# Reading a minibinder interface on a glyoxalase-like protein

The target is a glyoxalase-like domain-containing protein from Actinomycetes, possibly one domain of it: MADAPARFKDLCLDATDHHALADWWCAAIGYVRRDELEDAGTPEEDEPRPHDWPVPIVDPAGEGPLMWIVPVPEPKTVKNRMHFDVVGETWPLLSAGATLVREADDEIEWSVLADPEGNEFCVFAPE

The starting design is a 67-residue minibinder: SFGKYPLTEENKRRIRAQFDRDYKKLIAEGFDEKLVDDFKQVVADGLEASDPDILAEAYRMYRKIKQ

This is the structural model for those sequences.
Amino acid sequence: MADAPARFKDLCLDATDHHALADWWCAAIGYVRRDELEDAGTPEEDEPRPHDWPVPIVDPAGEGPLMWIVPVPEPKTVKNRMHFDVVGETWPLLSAGATLVREADDEIEWSVLADPEGNEFCVFAPE
Amino acid sequence: SFGKYPLTEENKRRIRAQFDRDYKKLIAEGFDEKLVDDFKQVVADGLEASDPDILAEAYRMYRKIKQ
């Protein structure tokens, strides 16, 4: 039981415009870019990170997992087999470039949206 | 801020439909009509301007009404 050969570490999400998608998810779920936290190590000089490096985003409360938004050249073409569940309202996400895949109804209590790059996720209403 | 993704005409139609349902529910549930009408106006302004930041403000107002 305690002898698993691996431990969960972080989430990764591929994106063709990884900076834009990182900012989108930060706004959507209240994450921030890790380099915006003052406790990140300060480089000896103010060197910008290369634009094509993955963008790490974090829960500023320290509770949710680290997410890496990783640049890839290929756009999404098929339905994802893994997705996030979030709690919130759909229309602010739609106003920001999400798309509606399936609206909640009598059969399902959640809506299915896609982020601006087509990654599906479920939205549950706040209680 | 959500950044650079444009507000599409399809999404504007969906937001209007969801807002119409939400507005009717808020009135039927007896929330303060002035607050609900202010919320309605900010949604209309955000849709007219195609401005996601105005619509984010409307969401904050909605949350405040529902508290």

The site includes two helical stretches of the target, Ala20 to Ala28 and Thr90 to Ala96, a strand bearing Leu100, and loop residues such as Glu89, Glu103 and Pro116. The binder meets it with an N-terminal loop and its helices.

All structures and binding effects described here come from computation, and none is measured. Each variant is compared with the baseline, the best design up to that point.

## 1. A17R

What does A17R do by placing a long, positive side chain on binder helix 1?

Result: Predicted binding is essentially unchanged, and the baseline stays. Neither alanine nor arginine makes a lasting contact with the target, so the new charge appears to have no partner.

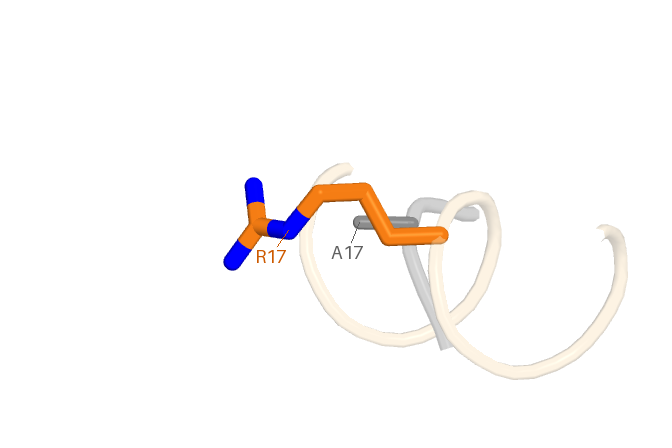
A17R, with the old side chain gray and the new one orange; target residues, blue in close-ups, are too distant to appear here. Each close-up shows one of several predicted models, with close polar atoms joined by dashes; the description keeps to bonds found in a majority of the models.

## 2. L7S

How does L7S, a change from hydrophobic to small and polar, affect the binder's N-terminal loop?

Result: The predicted effect is neutral, and Leu7 stays. Both side chains rest against target Ser95, and serine adds a hydrogen bond to the backbone of target Leu94. That bond may only repay the cost of taking a hydroxyl out of water.

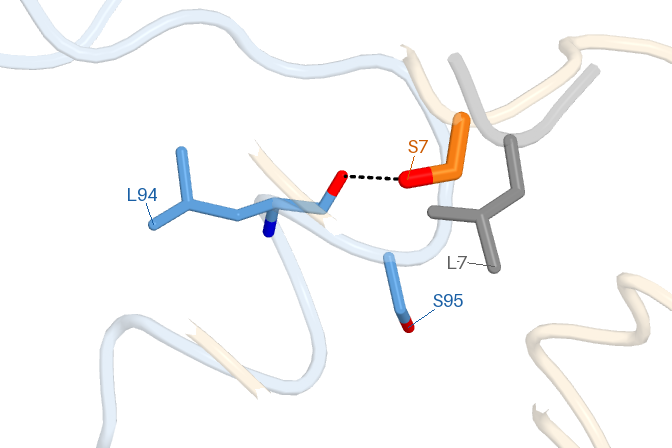
L7S beside target Leu94 and Ser95.

## 3. P52Q

What happens when P52Q replaces a proline in binder helix 3?

Result: The variant is predicted to bind far more tightly and becomes the baseline. Proline only grazes target Ser95 and Ala96, whereas glutamine hydrogen-bonds to the Ser95 backbone. Its reach and its amide, both absent in proline, probably explain the gain, which comes even though binder Asp22 now lies near the similarly charged target Glu89.

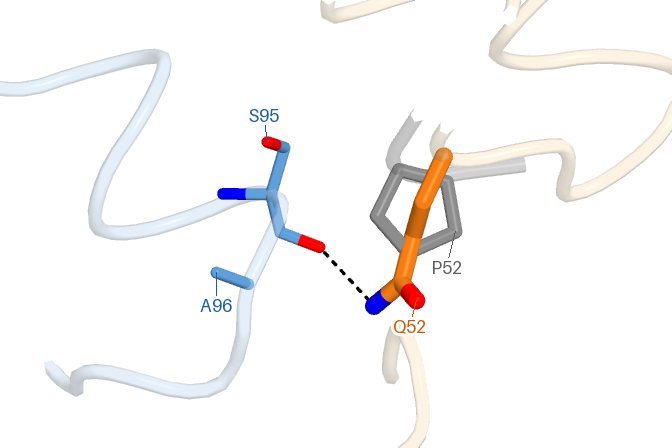
P52Q with target Ser95 and Ala96.

## 4. Q18V

Q18V trades an amide for a short, branched hydrocarbon on helix 1. What follows?

Result: The predicted effect is strongly negative, so Gln18 stays. Valine still touches target Trp91 but loses glutamine's hydrogen bond to target Thr90. Binder Asn11 also stops packing against target Leu94, and binder Ile15 against Trp91, suggesting that the fit suffers along the helix.

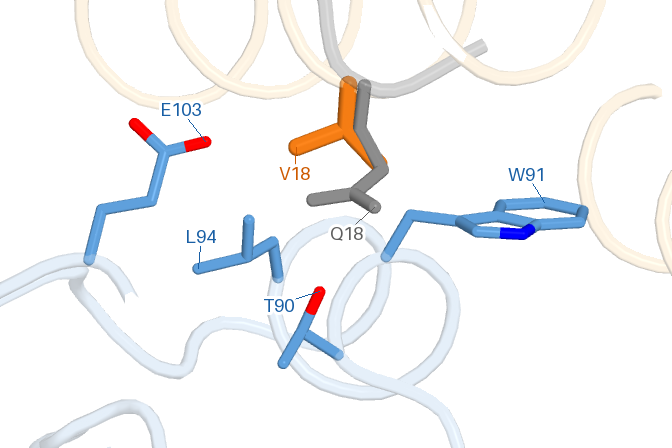
Q18V among target Thr90, Trp91, Leu94 and Glu103.

## 5. N11D

N11D keeps a helix 1 side chain's shape and changes its charge. Does that matter?

Result: This variant is predicted to bind far more weakly and is set aside. Binder Asn11 hydrogen-bonds to the backbone of target Leu94 and Ala98 and lies against Leu94. With aspartate, no reliable binding arrangement emerges. A likely reason is that asparagine can donate hydrogen bonds to backbone carbonyls, while a charged carboxylate cannot.

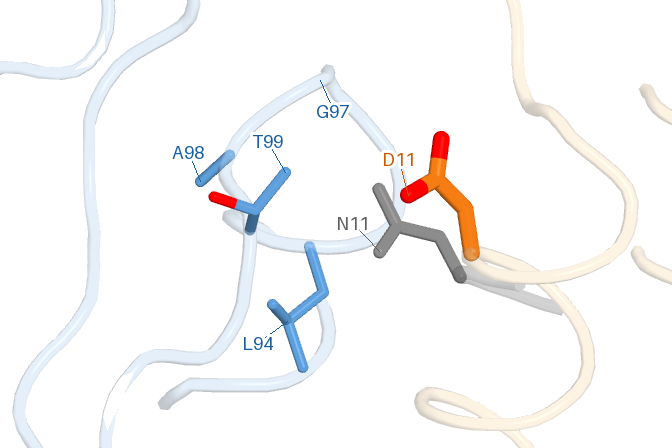
N11D with target Leu94, Gly97, Ala98 and Thr99.

## 6. I15K

What comes of I15K, which puts lysine one turn farther along helix 1?

Result: Predicted binding is much weaker, and Ile15 is retained. Isoleucine nestles against target Trp91, Leu94 and Ser95, while the lysine variant cannot be placed with confidence. Burying a charge on this largely hydrophobic patch would plausibly be costly.

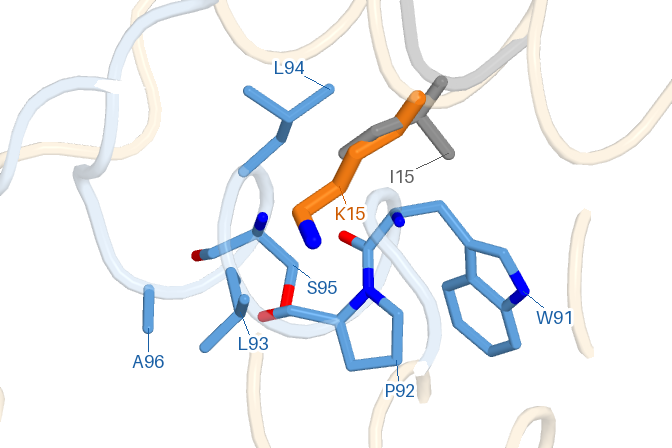
I15K laid onto the earlier design's pose, with target residues Trp91 through Ala96.

## 7. Q18E

How does helix 1 respond to Q18E, which turns an amide into an acid of similar length?

Result: The variant is predicted to bind more weakly, and the baseline holds. Glutamate keeps the hydrogen bond to target Thr90 and exchanges packing against target Trp91 for a bond to its backbone. It also brings negative charge near target Glu103, and that repulsion may outweigh the bonding.

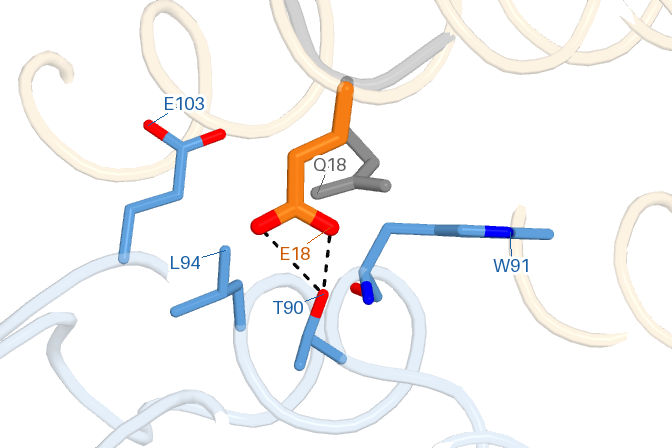
Q18E among target Thr90, Trp91, Leu94 and Glu103.

## 8. F19V

F19V swaps an aromatic ring on helix 1 for a smaller, branched group. What is the effect?

Result: The predicted effect is strongly positive, and F19V joins P52Q in the baseline. Phenylalanine has no persistent target contact, but valine packs against target Trp91. The compact side chain presumably fits beside the indole ring in a way the larger one cannot.

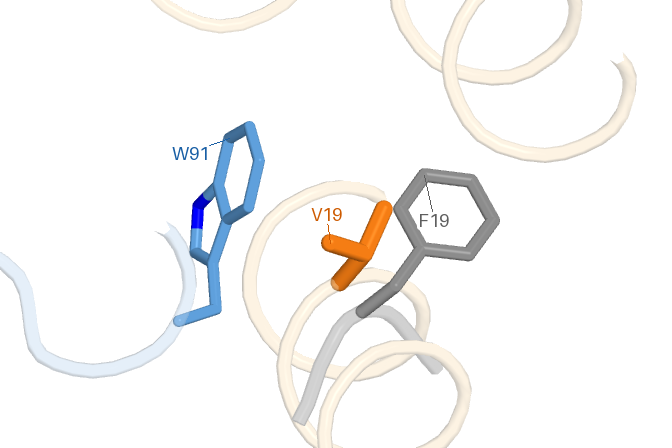
F19V next to target Trp91.

## 9. F39I

What does a similar exchange, F39I, do on helix 2?

Result: The variant is predicted to bind far more weakly, so Phe39 remains. Its ring lies against target Trp91, whereas isoleucine makes no sustained contact with the target. From this position, the ring's reach and broad face seem necessary.

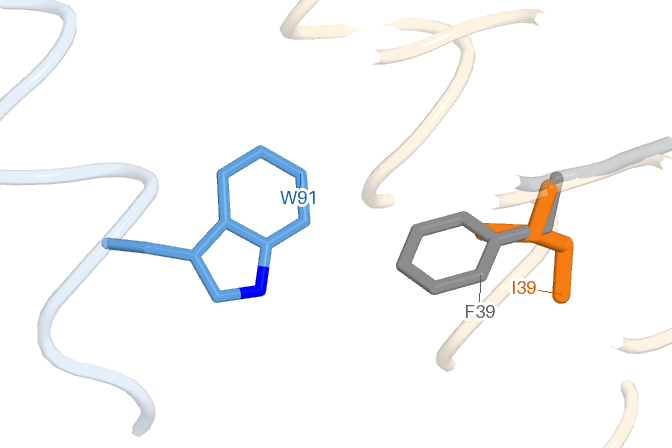
F39I next to target Trp91.

## 10. V19A

What if V19A makes position 19 on helix 1 smaller still?

Result: The predicted effect is large and negative, and Val19 stays. Valine touches target Trp91, but the alanine variant yields no trustworthy model of the complex. The three residues tried suggest a preferred size, with phenylalanine too bulky and alanine too small.

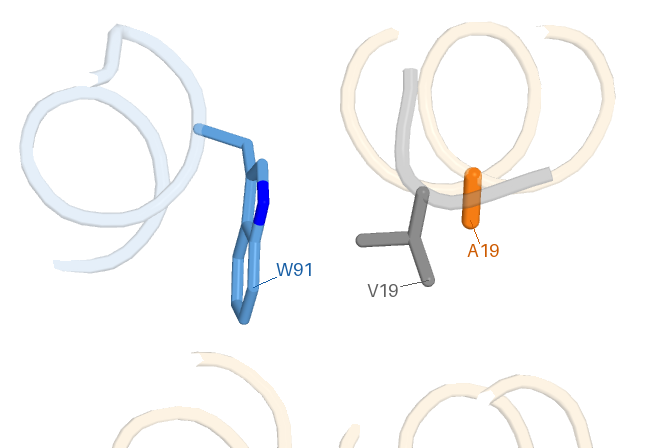
V19A with target Trp91.

## 11. R14I

How does R14I, from flexible and charged to branched and hydrophobic, fare on helix 1?

Result: It is predicted to bind more tightly and is carried forward with P52Q and F19V. Arginine contacts target Leu100, while isoleucine contacts both Leu100 and Leu94, a natural match for a hydrocarbon side chain. Binder Gln18 also gains a hydrogen bond to target Glu103, which may contribute.

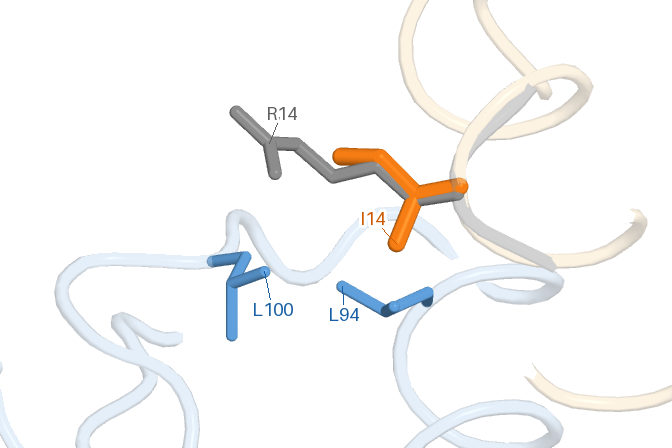
R14I with target Leu94 and Leu100.

## 12. Y59A

What happens when Y59A removes an aromatic ring from helix 3?

Result: Predicted binding is about the same, and the baseline keeps Tyr59. Tyrosine touches target Glu89, Trp91 and Pro92, and alanine still reaches the latter two. The ring and its contact with Glu89 apparently add little.

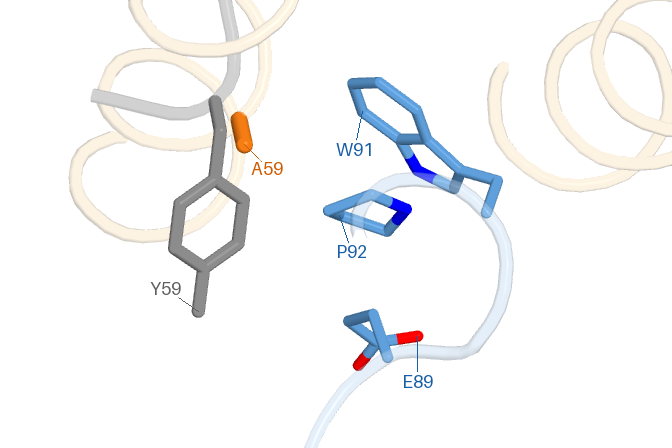
Y59A with target Glu89, Trp91 and Pro92.

## 13. Y62R

Y62R introduces a positive charge on helix 3. Does binding change?

Result: There is no clear predicted effect, so the mutation is not kept. Tyrosine leans on target Glu89, while arginine finds no stable partner despite its complementary charge. Binder Asp22 is no longer close to Glu89, so relief of repulsion might offset the lost packing.

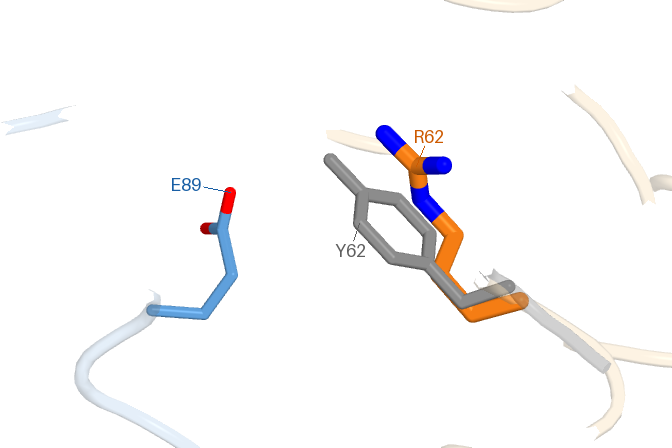
Y62R near target Glu89.

## 14. F2R

What does F2R do by exchanging a ring for a charge in the N-terminal loop?

Result: The variant is predicted to bind about as tightly as the baseline, which stands. Binder Phe2 packs against target Trp24, Ala27, Ala28, Leu93 and Ala96, and arginine holds on to none of them. The contacts do not explain why this loss is tolerated.

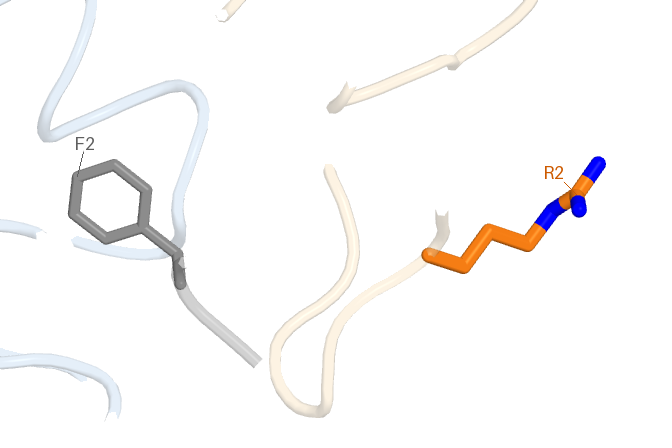
F2R, with the old binder laid onto the new pose and no target residue near enough to draw.

## 15. Y5K

Y5K also replaces a ring in that loop with a positive charge. How does it fare?

Result: Much weaker binding is predicted, and Tyr5 stays. Tyrosine sits against target Ala20, Trp24 and Pro116 and hydrogen-bonds to the backbone of target Leu21. Lysine retains only the Pro116 contact, and binder Phe2 loses touch with target Leu93. Tyr5 may therefore help position the loop as a whole.

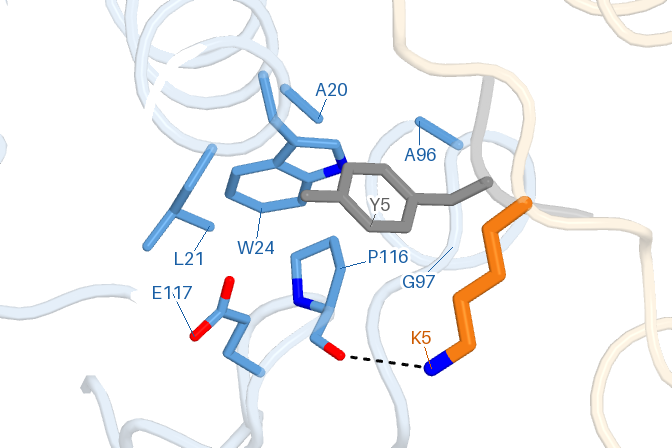
Y5K with target residues including Ala20, Leu21, Trp24 and Pro116.

## 16. Q18M

What follows when Q18M gives helix 1 a long, flexible, nonpolar side chain?

Result: The predicted effect is neutral, and Gln18 remains. In this baseline, glutamine hydrogen-bonds to target Thr90, Glu103 and the Trp91 backbone, and also packs against Trp91. Methionine instead lies against target Thr90, Trp91, Leu94, Leu100 and Glu103. Broader packing seems able to replace the bonds. Taken with valine and glutamate, this suggests a need for length without negative charge.

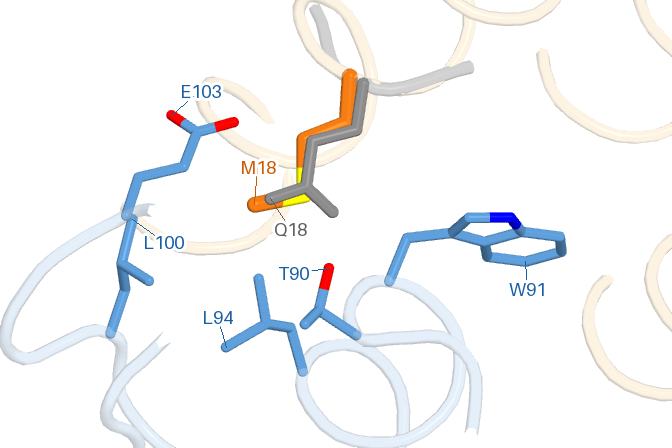
Q18M among target Thr90, Trp91, Leu94, Leu100 and Glu103.

## 17. Y62N

How does a small amide on helix 3, introduced by Y62N, compare with tyrosine?

Result: Predicted binding hardly moves, and the baseline is unchanged. Asparagine gives up tyrosine's contact with target Glu89. Meanwhile, binder Lys66 forms a salt bridge with Glu89, and binder Asp22 no longer sits near that acid. These changes may balance, or each may be minor.

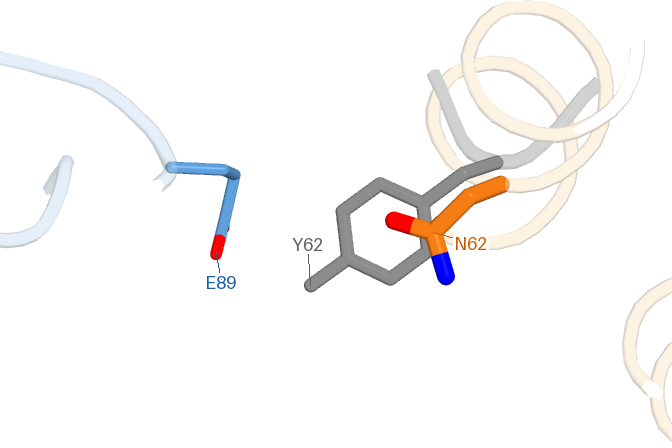
Y62N near target Glu89.

## 18. Y59F

Y59F removes just a hydroxyl from helix 3. What is that group worth?

Result: The predicted effect is negligible, and Tyr59 is kept. Phenylalanine preserves the packing against target Glu89, Trp91 and Pro92. As with Y59A, the hydroxyl appears dispensable.

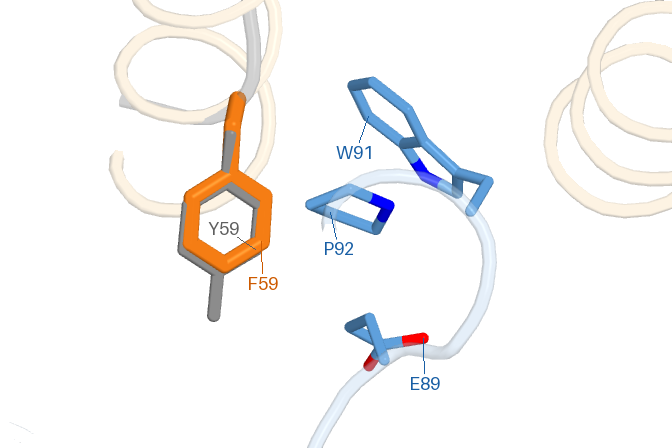
Y59F with target Glu89, Trp91 and Pro92.

## What this target wants from a binder

The best design overall carries R14I+F19V+P52Q. Its interface is modelled with confidence, and it is predicted to bind far more tightly than the start.

Its sequence is: SFGKYPLTEENKRIIRAQVDRDYKKLIAEGFDEKLVDDFKQVVADGLEASDQDILAEAYRMYRKIKQ

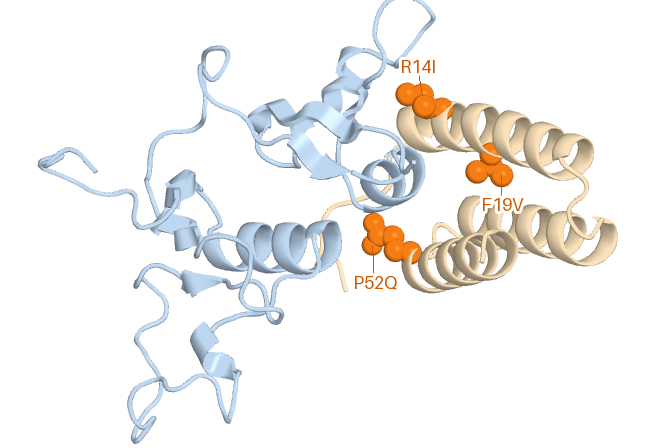
The final complex, with the target pale blue, the binder pale orange and the side chains changed by R14I+F19V+P52Q as orange spheres.

The predictions favor well-fitted hydrophobic side chains over target Trp91, Leu94 and Leu100. On the binder, that means isoleucine at positions 14 and 15, a compact valine at 19 and an aromatic ring at 39. Binder position 18 suits a long, uncharged residue, either glutamine or methionine.

Around that patch, they favor hydrogen bonds to the target's backbone: from binder Asn11 to Leu94 and Ala98, from binder Gln52 to Ser95, and from binder Tyr5, which also supplies ring packing, to Leu21. Binder positions 2, 7, 17, 59 and 62 tolerate the individual mutations tried.

For tighter predicted binding, the binder should avoid lysine at 5 or 15, an acid at 11 or 18, valine at 18, phenylalanine or alanine at 19, isoleucine at 39 and proline at 52.